Tuning a minibinder against a GIY-YIG domain

The starting design is a 69-residue minibinder with three helices and a long, aspartate-rich loop between the second and third. It has no reliably predicted position on its target, a GIY-YIG catalytic domain-containing protein from Bacillales. Every structure here is computed, and every verdict on binding comes from assessing those models, not from measurement.

Target: MMRKEIEELLKKEGYYPLTTSLWNSFNFEQTRPNNCQEFENNINIIESHLQNQKGVYVYENASKEIVYIGKGKPIKKRIKSHYNKLLKEKDADNRDTFFINNQGTMKIYWKEIEEDDEREVIEHLLSYLVKPKYKKWRAI

Starting binder: NAEELYEEAIDAIAEALKEMFESGDDDTKEFFKALRKILKKFRAEFGDDDDDDDDDDDYEDAKKKLKKN

Predicted structure:
Amino acid sequence: MMRKEIEELLKKEGYYPLTTSLWNSFNFEQTRPNNCQEFENNINIIESHLQNQKGVYVYENASKEIVYIGKGKPIKKRIKSHYNKLLKEKDADNRDTFFINNQGTMKIYWKEIEEDDEREVIEHLLSYLVKPKYKKWRAI
Amino acid sequence: NAEELYEEAIDAIAEALKEMFESGDDDTKEFFKALRKILKKFRAEFGDDDDDDDDDDDYEDAKKKLKKN
């Protein structure tokens, strides 16, 4: 059951709905690289879109499903980390396995949130409202 | 169980939001601090959460697997 108060807060603060007019976004190939050149090219794409911003980010797949929502300080470290997971074996932890099993072209939305309390709250509330495929809080 | 505790935390947040909207209080920074405390109590009950901040070192290990400089 959706909480209208949570939706109203996210709208008031500019975090909902997830649109390209409201969020920064870029396309990213979240697919295991074939060689070192492809890996470095994709890291450079991440670097070209993100500097040292702290905030919340969202992965949307080609089917328009929201697959993952997270936070970072900085965001680019987390995006790189999730890309690096594709080089791991499938017997890695749940989050590694999730990214290995959910590859493909992604639209990555992101929004800068410098303040720690806001960033953590927004990440949780947005996850509750949007219900990404990866269930940080509902997988227990 | 964990789902019941998470739903209780969300209900507490919804009640706090109702109070904020009814009072007309616009100090969003103090409001987020209060909401974080509710979520922090939830995390303390369950121990470690699945926070993304813990994975920052994997980048250098991945580069070594591809054997490039």

Each round makes substitutions in the current lead, which at first is the starting design.

1. The binder takes glutamate in place of Asp11 (helix 1) and Lys29 (helix 2), and threonine in place of loop residue Asp56. None has known contacts. Does this damage predicted binding? It doesn't; the prediction is stable. The binder remains unplaced, and the starting design stays.

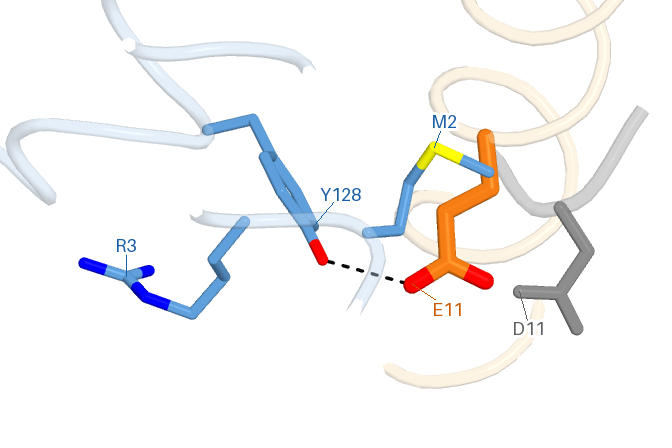
Glutamate in place of Asp11 near target Arg3 and Tyr128, with the old side chain gray, the new one orange and target residues blue. Throughout, dashed lines are the polar contacts of just the one model drawn; a bond that most other predictions lack is treated as absent in the text.

2. With arginine in place of Leu17 (helix 1), glutamate in place of Asp52 (loop) and asparagine in place of Lys68 (helix 3), would you expect a stronger or weaker binder? Weaker, by prediction, so these are dropped. Neither version docks convincingly, leaving no contacts to explain why.

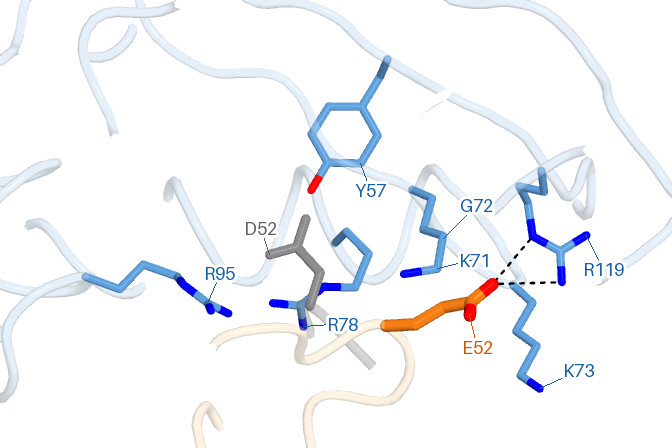
Glutamate in place of Asp52, with target Lys71, Lys73, Arg78 and Arg119.

3. Helix 1 takes leucine in place of Ile13, and the loop takes arginine, tyrosine and tryptophan in place of Asp52, Asp53 and Asp56. Should you expect binding to change? Yes, for the worse in the model, and the set is discarded. Lost negative charge might matter, but there is no dependable pose to check.

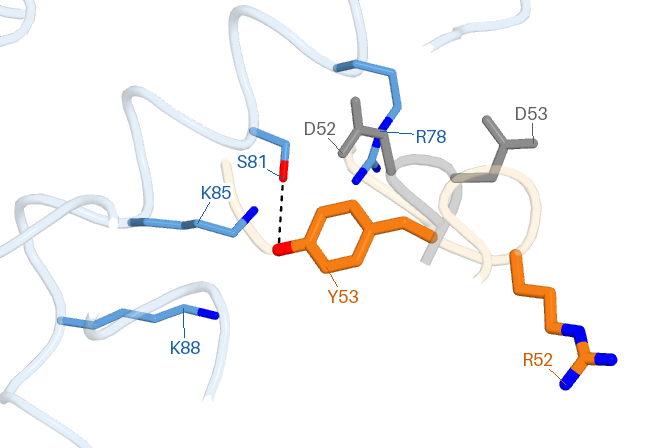
Arginine and tyrosine in place of Asp52 and Asp53 near target Arg78 and Lys85, with the old binder laid onto the new pose.

4. Next come methionine in place of Ile10 (helix 1) and isoleucine in place of Thr28 (helix 2), again without known contacts. Will the target be bound less tightly? No, more tightly, the model predicts, and this becomes the current lead. A credible pose appears, with Met10 against target Tyr128 and Ile28 grazing target Leu9. Added nonpolar contact may help seat the helices.

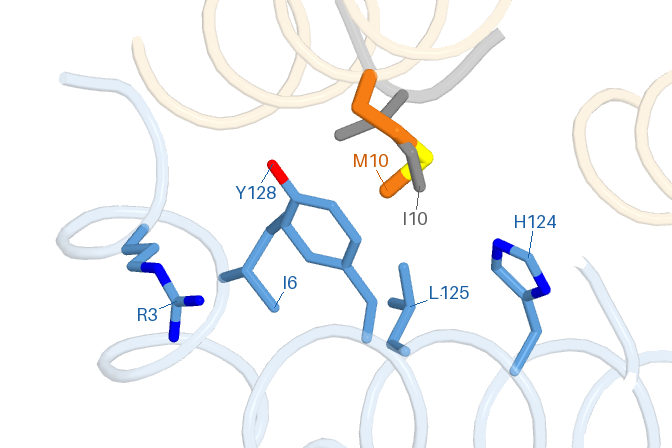
Methionine in place of Ile10, with target Arg3, Leu125 and Tyr128.

5. Helix 2 takes tyrosine in place of Phe32, which lies against target Asp117, Glu118, Val121 and Ile122, and arginine in place of Lys40, beside target Glu120. In the loop, glutamate stands in place of both Asp52, which touches target Lys71 and Lys73, and Asp54, paired with target Arg78. Does binding suffer? It doesn't; predicted binding improves, and all four are kept. Tyr32 retains its packing and hydrogen-bonds to target Glu13. Arg40 gains a salt bridge to target Glu120, Glu52 to target Arg119, and Glu54 to target Arg95. The hydroxyl and the longer reach of the charged groups probably share the credit.

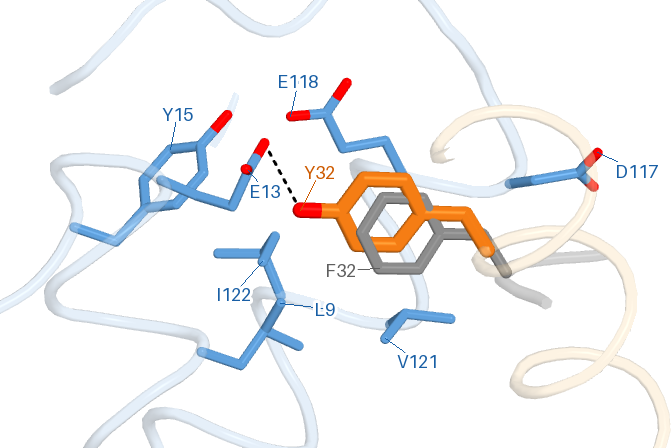
Tyrosine in place of Phe32, with target Glu13, Asp117, Val121 and Ile122.

6. Tyr6, in helix 1, touches target Tyr128 and hydrogen-bonds to target His124. Asp56 pairs with target Arg78, and Lys65, in helix 3, skims target Leu87 and Lys88. With phenylalanine in place of Tyr6 and glutamate in place of the other two, is the binder stronger or weaker? Neither; the prediction is comparable, and the lead stands. Phe6 loses the hydrogen bond but lies against target Tyr128 and Trp137, while both glutamates have little or no contact. New packing may offset lost polar bonds.

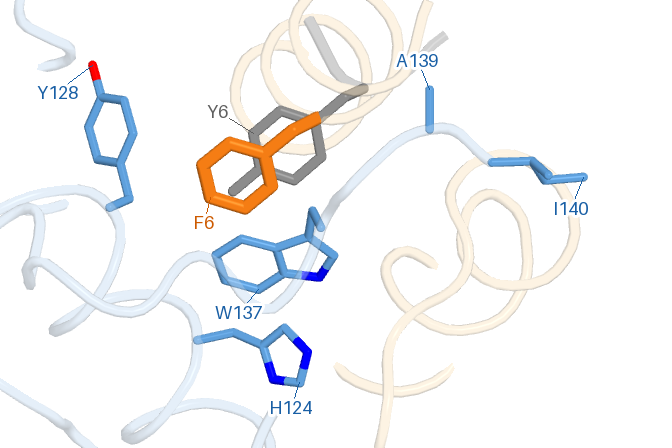
Phenylalanine in place of Tyr6, with target His124, Tyr128 and Trp137.

7. Helix 1 takes tyrosine in place of Ile13, which rests on target Leu125, and isoleucine in place of Met20, which brushes target Leu9. The loop takes leucine in place of Asp48, hydrogen-bonded to target Trp137. Is predicted binding left intact? No, it worsens, and the lead is unchanged. Leu48 still touches that tryptophan, but Tyr13 and Ile20 hold no contact, and binder Glu7 and Asp11 lose their salt bridges to target Arg3. The bulky tyrosine may unseat helix 1.

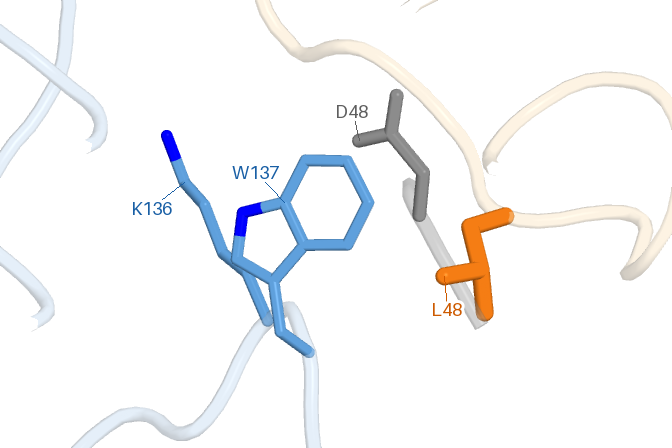
Leucine in place of Asp48, with target Lys136 and Trp137.

8. Helix 2 takes tryptophan in place of Ile28, just touching target Leu9 and Glu13, and glutamine in place of Arg36, salt-bridged to target Asp117. Serine comes in place of Asp48 and leucine in place of Lys65, whose contacts are as before. Will the target be bound less tightly? Yes, far less in the prediction, and none is kept. The pose becomes uncertain. Removing a positive charge from an acidic patch is a plausible cause, as is crowding by tryptophan.

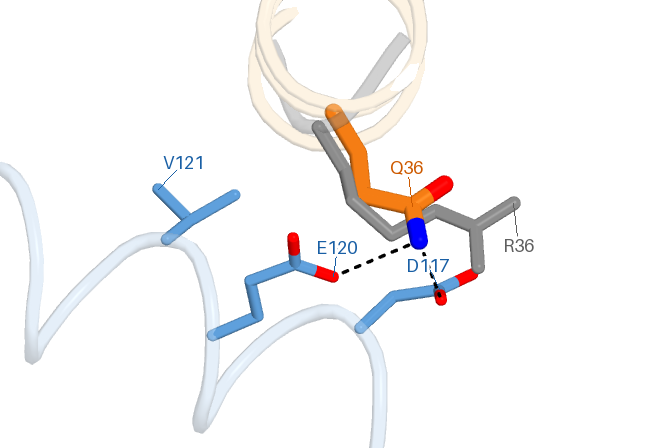
Glutamine in place of Arg36, with target Asp117, Glu120 and Val121.

9. In helix 1, Lys18 grazes target Glu5, and Phe21 covers target Glu5, Glu8 and Leu9. Judge whether isoleucine in place of Lys18, lysine in place of Phe21 and isoleucine in place of Asp56, the partner of target Arg78, damage binding. They do; predicted binding suffers, and the lead holds. Ile18 meets target Glu5 and Ile56 meets target Lys77, but Lys21 finds no lasting partner. Despite the nearby acids, that spot seems to prefer a nonpolar ring.

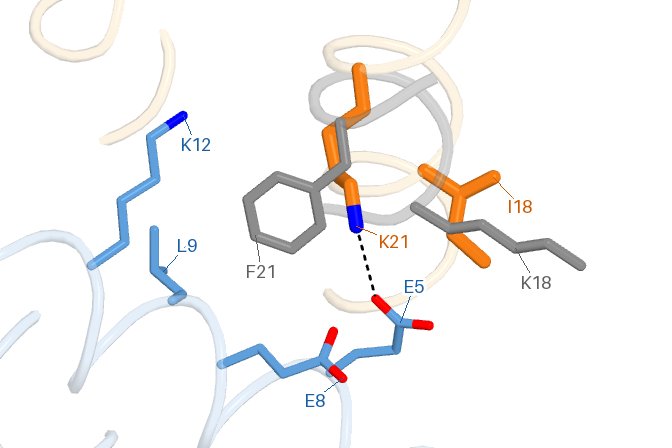
Lysine in place of Phe21 and isoleucine in place of Lys18, with target Glu5, Glu8, Leu9 and Lys12.

10. Leu17 lies against target Glu5, Ile6 and Leu9. Arg43, in helix 2, pairs with target Glu120 but sits near the like-charged target Lys71, and loop residue Gly47 holds no contact. With isoleucine in place of Leu17, lysine in place of Arg43 and aspartate in place of Gly47, is the binder stronger or weaker? Stronger, as modelled, making a new lead. Ile17 keeps the same neighbors and Lys43 disengages. Asp47 forms a salt bridge to target Arg95 and hydrogen bonds to target Tyr134 and the backbone of target Lys136. That anchor is the likeliest help, though it is not tested alone.

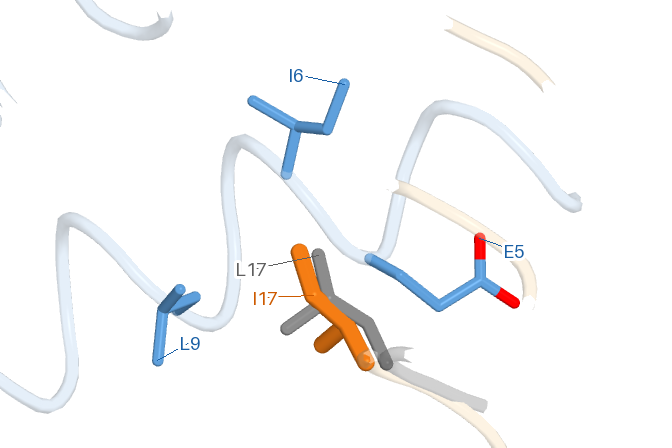
Isoleucine in place of Leu17, with target Glu5, Ile6 and Leu9.

11. The loop takes lysine in place of Asp49, which pairs with target Arg78, Arg95 and Lys136 but lies near target Glu123, and isoleucine in place of the now idle Asp56. Helix 3 takes leucine in place of Lys63, against target Phe39. Should you expect a change? No, predicted binding is intact, and the lead stays. Lys49 retains only a backbone hydrogen bond to target Arg95. Perhaps new packing compensates, with Ile56 on target Lys77 and Arg78, and Leu63 on target Cys36 and Phe39.

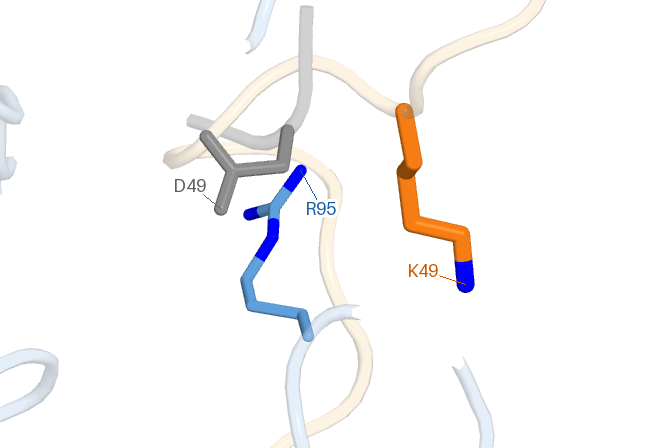
Lysine in place of Asp49 near target Arg95, with the old binder laid onto the new pose.

12. Glu45, ending helix 2, touches target Trp137 and bonds backbone to backbone with target Arg138, while Glu52 now only grazes target Arg78. Will methionine in place of Glu45 and valine in place of Glu52 loosen binding? No, it is predicted to be about equally tight, so the lead remains. Val52 is unengaged. Met45 adds target Ile140 and preserves both old contacts, which apparently need no acidic side chain.

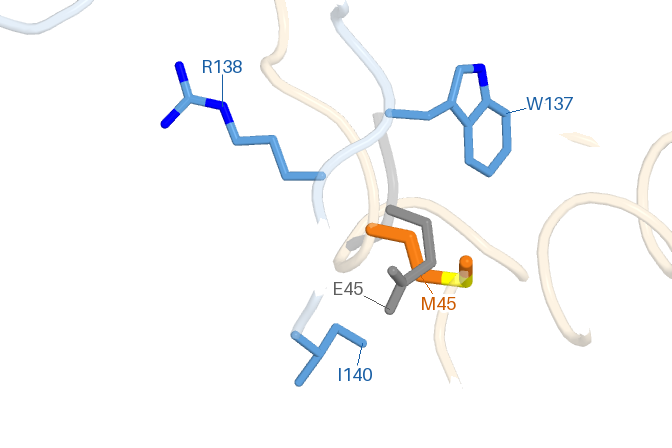
Methionine in place of Glu45, with target Trp137, Arg138 and Ile140.

13. Helix 1 takes proline in place of Ala14, against target Arg3 and Glu5, and leucine in place of Phe21, against target Glu8, Leu9 and Lys12. Helix 2 takes histidine in place of Tyr32, the partner of target Glu13 and Val121. Does this damage binding? It does, severely by prediction, and all are dropped. No trustworthy pose survives. Proline probably disrupts its helix, and the smaller side chains may leave gaps.

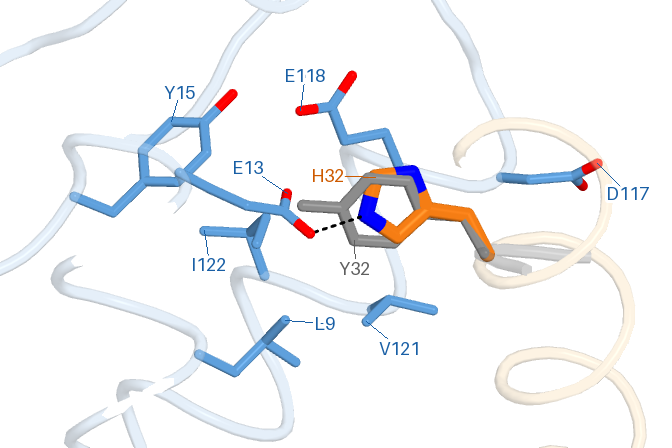
Histidine in place of Tyr32, with target Glu13, Asp117, Val121 and Ile122.

14. Helix 1 takes glycine in place of Ala2, beside target Ala139, and asparagine in place of Asp11, paired with target Arg3. Methionine comes in place of Leu39 (helix 2), on target Val121 and His124, and arginine in place of Lys63, on target Phe39. Stronger or weaker? Weaker in the model, so the lead holds. Gly2 hydrogen-bonds through its backbone to target Trp137, Met39 adds target Leu125, and Arg63 pairs with target Glu40. However, Asn11 and binder Met10 both let go of target Arg3, which may outweigh those gains.

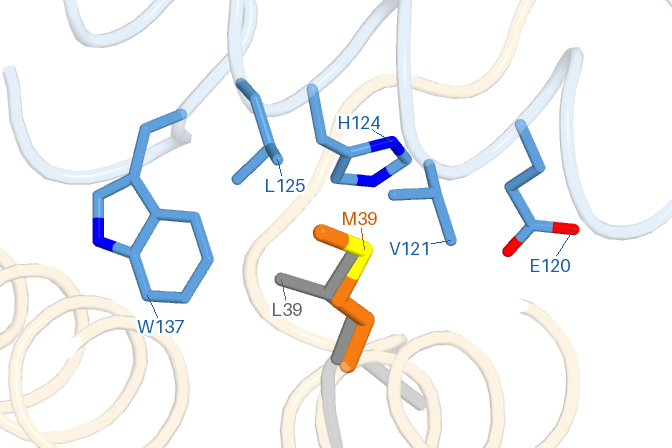
Methionine in place of Leu39, with target Val121, His124 and Leu125.

15. Glu15, in helix 1, has no lasting partner, and Glu54 only skims target Lys77, Arg78, Ser81 and Lys85. Should glutamine in place of Glu15 and aspartate in place of Glu54 change binding? The prediction leaves it intact, and the lead is retained. Neither new residue engages, while binder Glu52 picks up target Arg78 and Arg95. The loop's acids seem able to cover for one another.

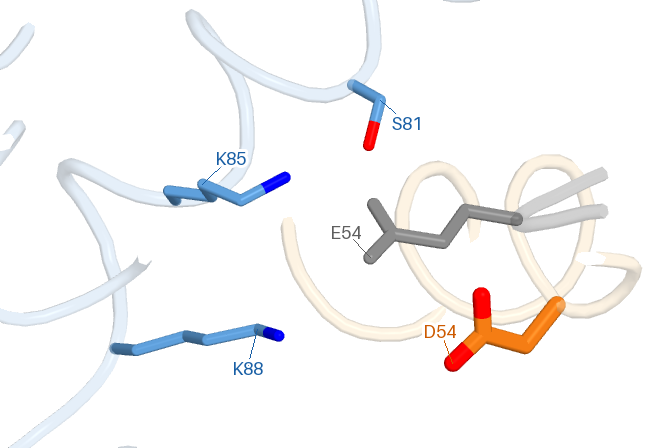
Aspartate in place of Glu54, with target Ser81, Lys85 and Lys88.

16. Helix 2 takes isoleucine in place of Leu39, on target Val121 and His124, and tyrosine in place of Phe42, on target Trp137. The loop takes valine in place of the unengaged Asp57. Will the target be bound less tightly? No, far more tightly by prediction, and this becomes the current lead. Ile39 and Tyr42 keep the same partners, and Val57 nestles against target Lys80 and Asn84. Binder Ala9 also reaches target Trp137, and Glu54 pairs with target Arg78. A closer overall fit is plausible, but no single substitution can claim it.

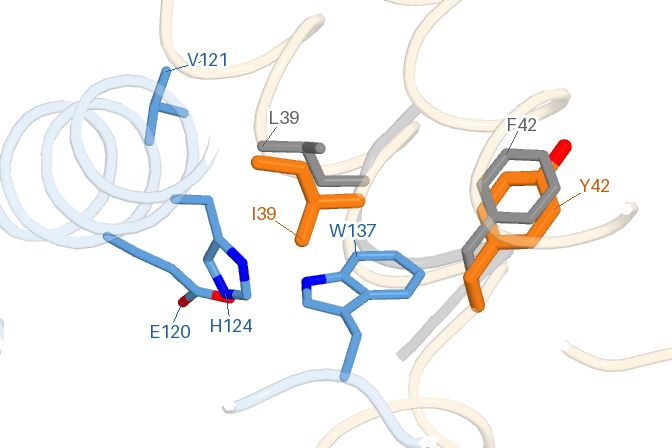
Isoleucine in place of Leu39 and tyrosine in place of Phe42, with target Val121, His124 and Trp137.

17. Helix 1 takes asparagine in place of Tyr6, against target Tyr128, Trp137 and Ile140, and tyrosine in place of Phe21, over target Glu8, Leu9 and Lys12. Helix 2 takes histidine in place of Tyr32, spanning target Glu13 and Val121, and leucine in place of Arg36, paired with target Asp117 and Glu120. Does binding suffer? It does; the predicted loss is large, and the set is rejected. Asn6 only brushes target Trp137, and Tyr21 retains just target Lys12. His32 keeps the hydrogen bond but sheds most packing, and Leu36 cannot form salt bridges. These losses probably add up.

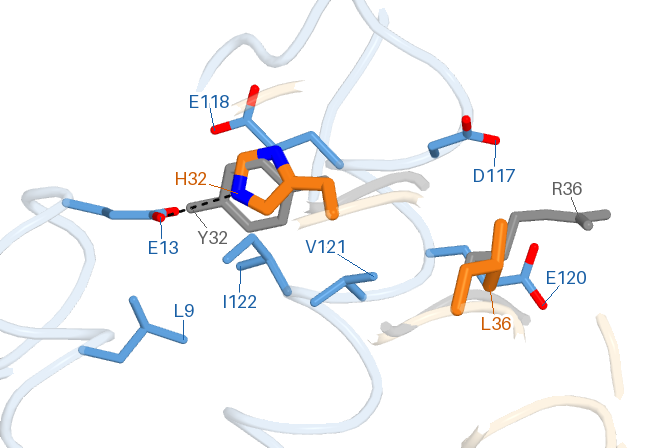
Histidine in place of Tyr32 and leucine in place of Arg36, with target Glu13, Asp117, Glu120 and Val121.

18. Phenylalanine comes in place of Tyr6, whose contacts are as just described. The loop takes glutamate in place of Asp51, against target Lys73 and Arg78, and isoleucine in place of Asp56, now paired with target Lys77. Would you call the result stronger or weaker? Weaker, as computed, and the lead stands. Phe6 adds target Ala139 and Glu51 pairs with target Arg119, but Ile56 loses the salt bridge, and binder Ala9 and Tyr42 leave target Trp137. Those losses may be the cause, though phenylalanine at 6 and isoleucine at 56 were each tolerated in an earlier combination.

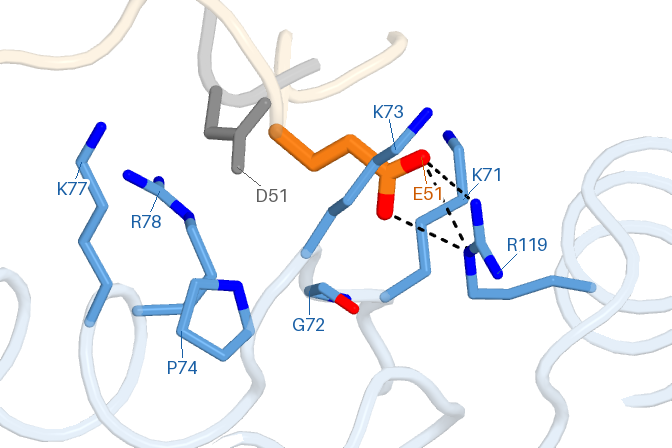
Glutamate in place of Asp51, with target Lys71, Lys73, Arg78 and Arg119.

The best design is the lead from round 16, which carries the substitutions of rounds 4, 5, 10 and 16. It has a confidently modelled interface and far better predicted binding than the start.

Final binder: NAEELYEEAMDAIAEAIKEMFESGDDDIKEFYKALRKIIRKYKAEFDDDDDEDEDDVDYEDAKKKLKKN

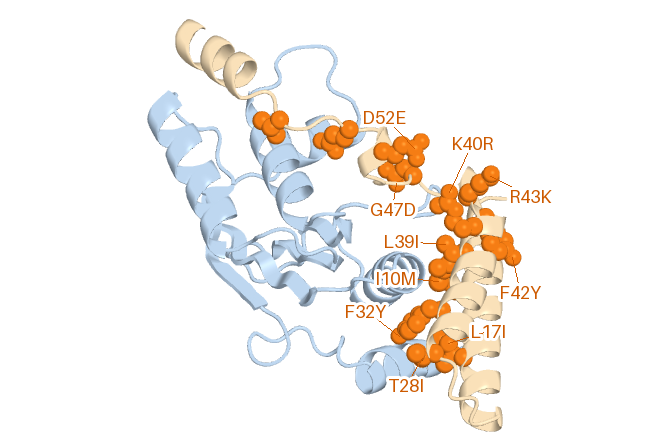
The final complex, with the target pale blue, the binder pale orange and side chains that differ from the start as orange spheres.

The predictions favor nonpolar and aromatic side chains along the first two helices. Binder Tyr6, Met10 and Tyr42 gather around target Trp137, while Ile13, Ile17, Phe21 and Ile39 cover target Ile6, Leu9, Val121 and Leu125. Tyrosine at binder position 32 combines packing with a hydrogen bond to target Glu13. In helix 3, Tyr59 and Leu66 rest against target Phe39.

They also favor matched charges: arginines at binder positions 36 and 40 for target Asp117 and Glu120, and acids at 7 and 11 for target Arg3. Loop acids, including Asp47 and Glu54, suit the basic patch around target Arg78 and Arg95, though some are replaceable, and position 57 accommodates a small nonpolar valine.

Since substitutions always came in groups, the warnings are inferences. The predictions argue against proline within helix 1, replacing Ile13 or Phe21, histidine at 32, removing the charge at 36, and anything that loosens the binder's hold on target Arg3 or Trp137.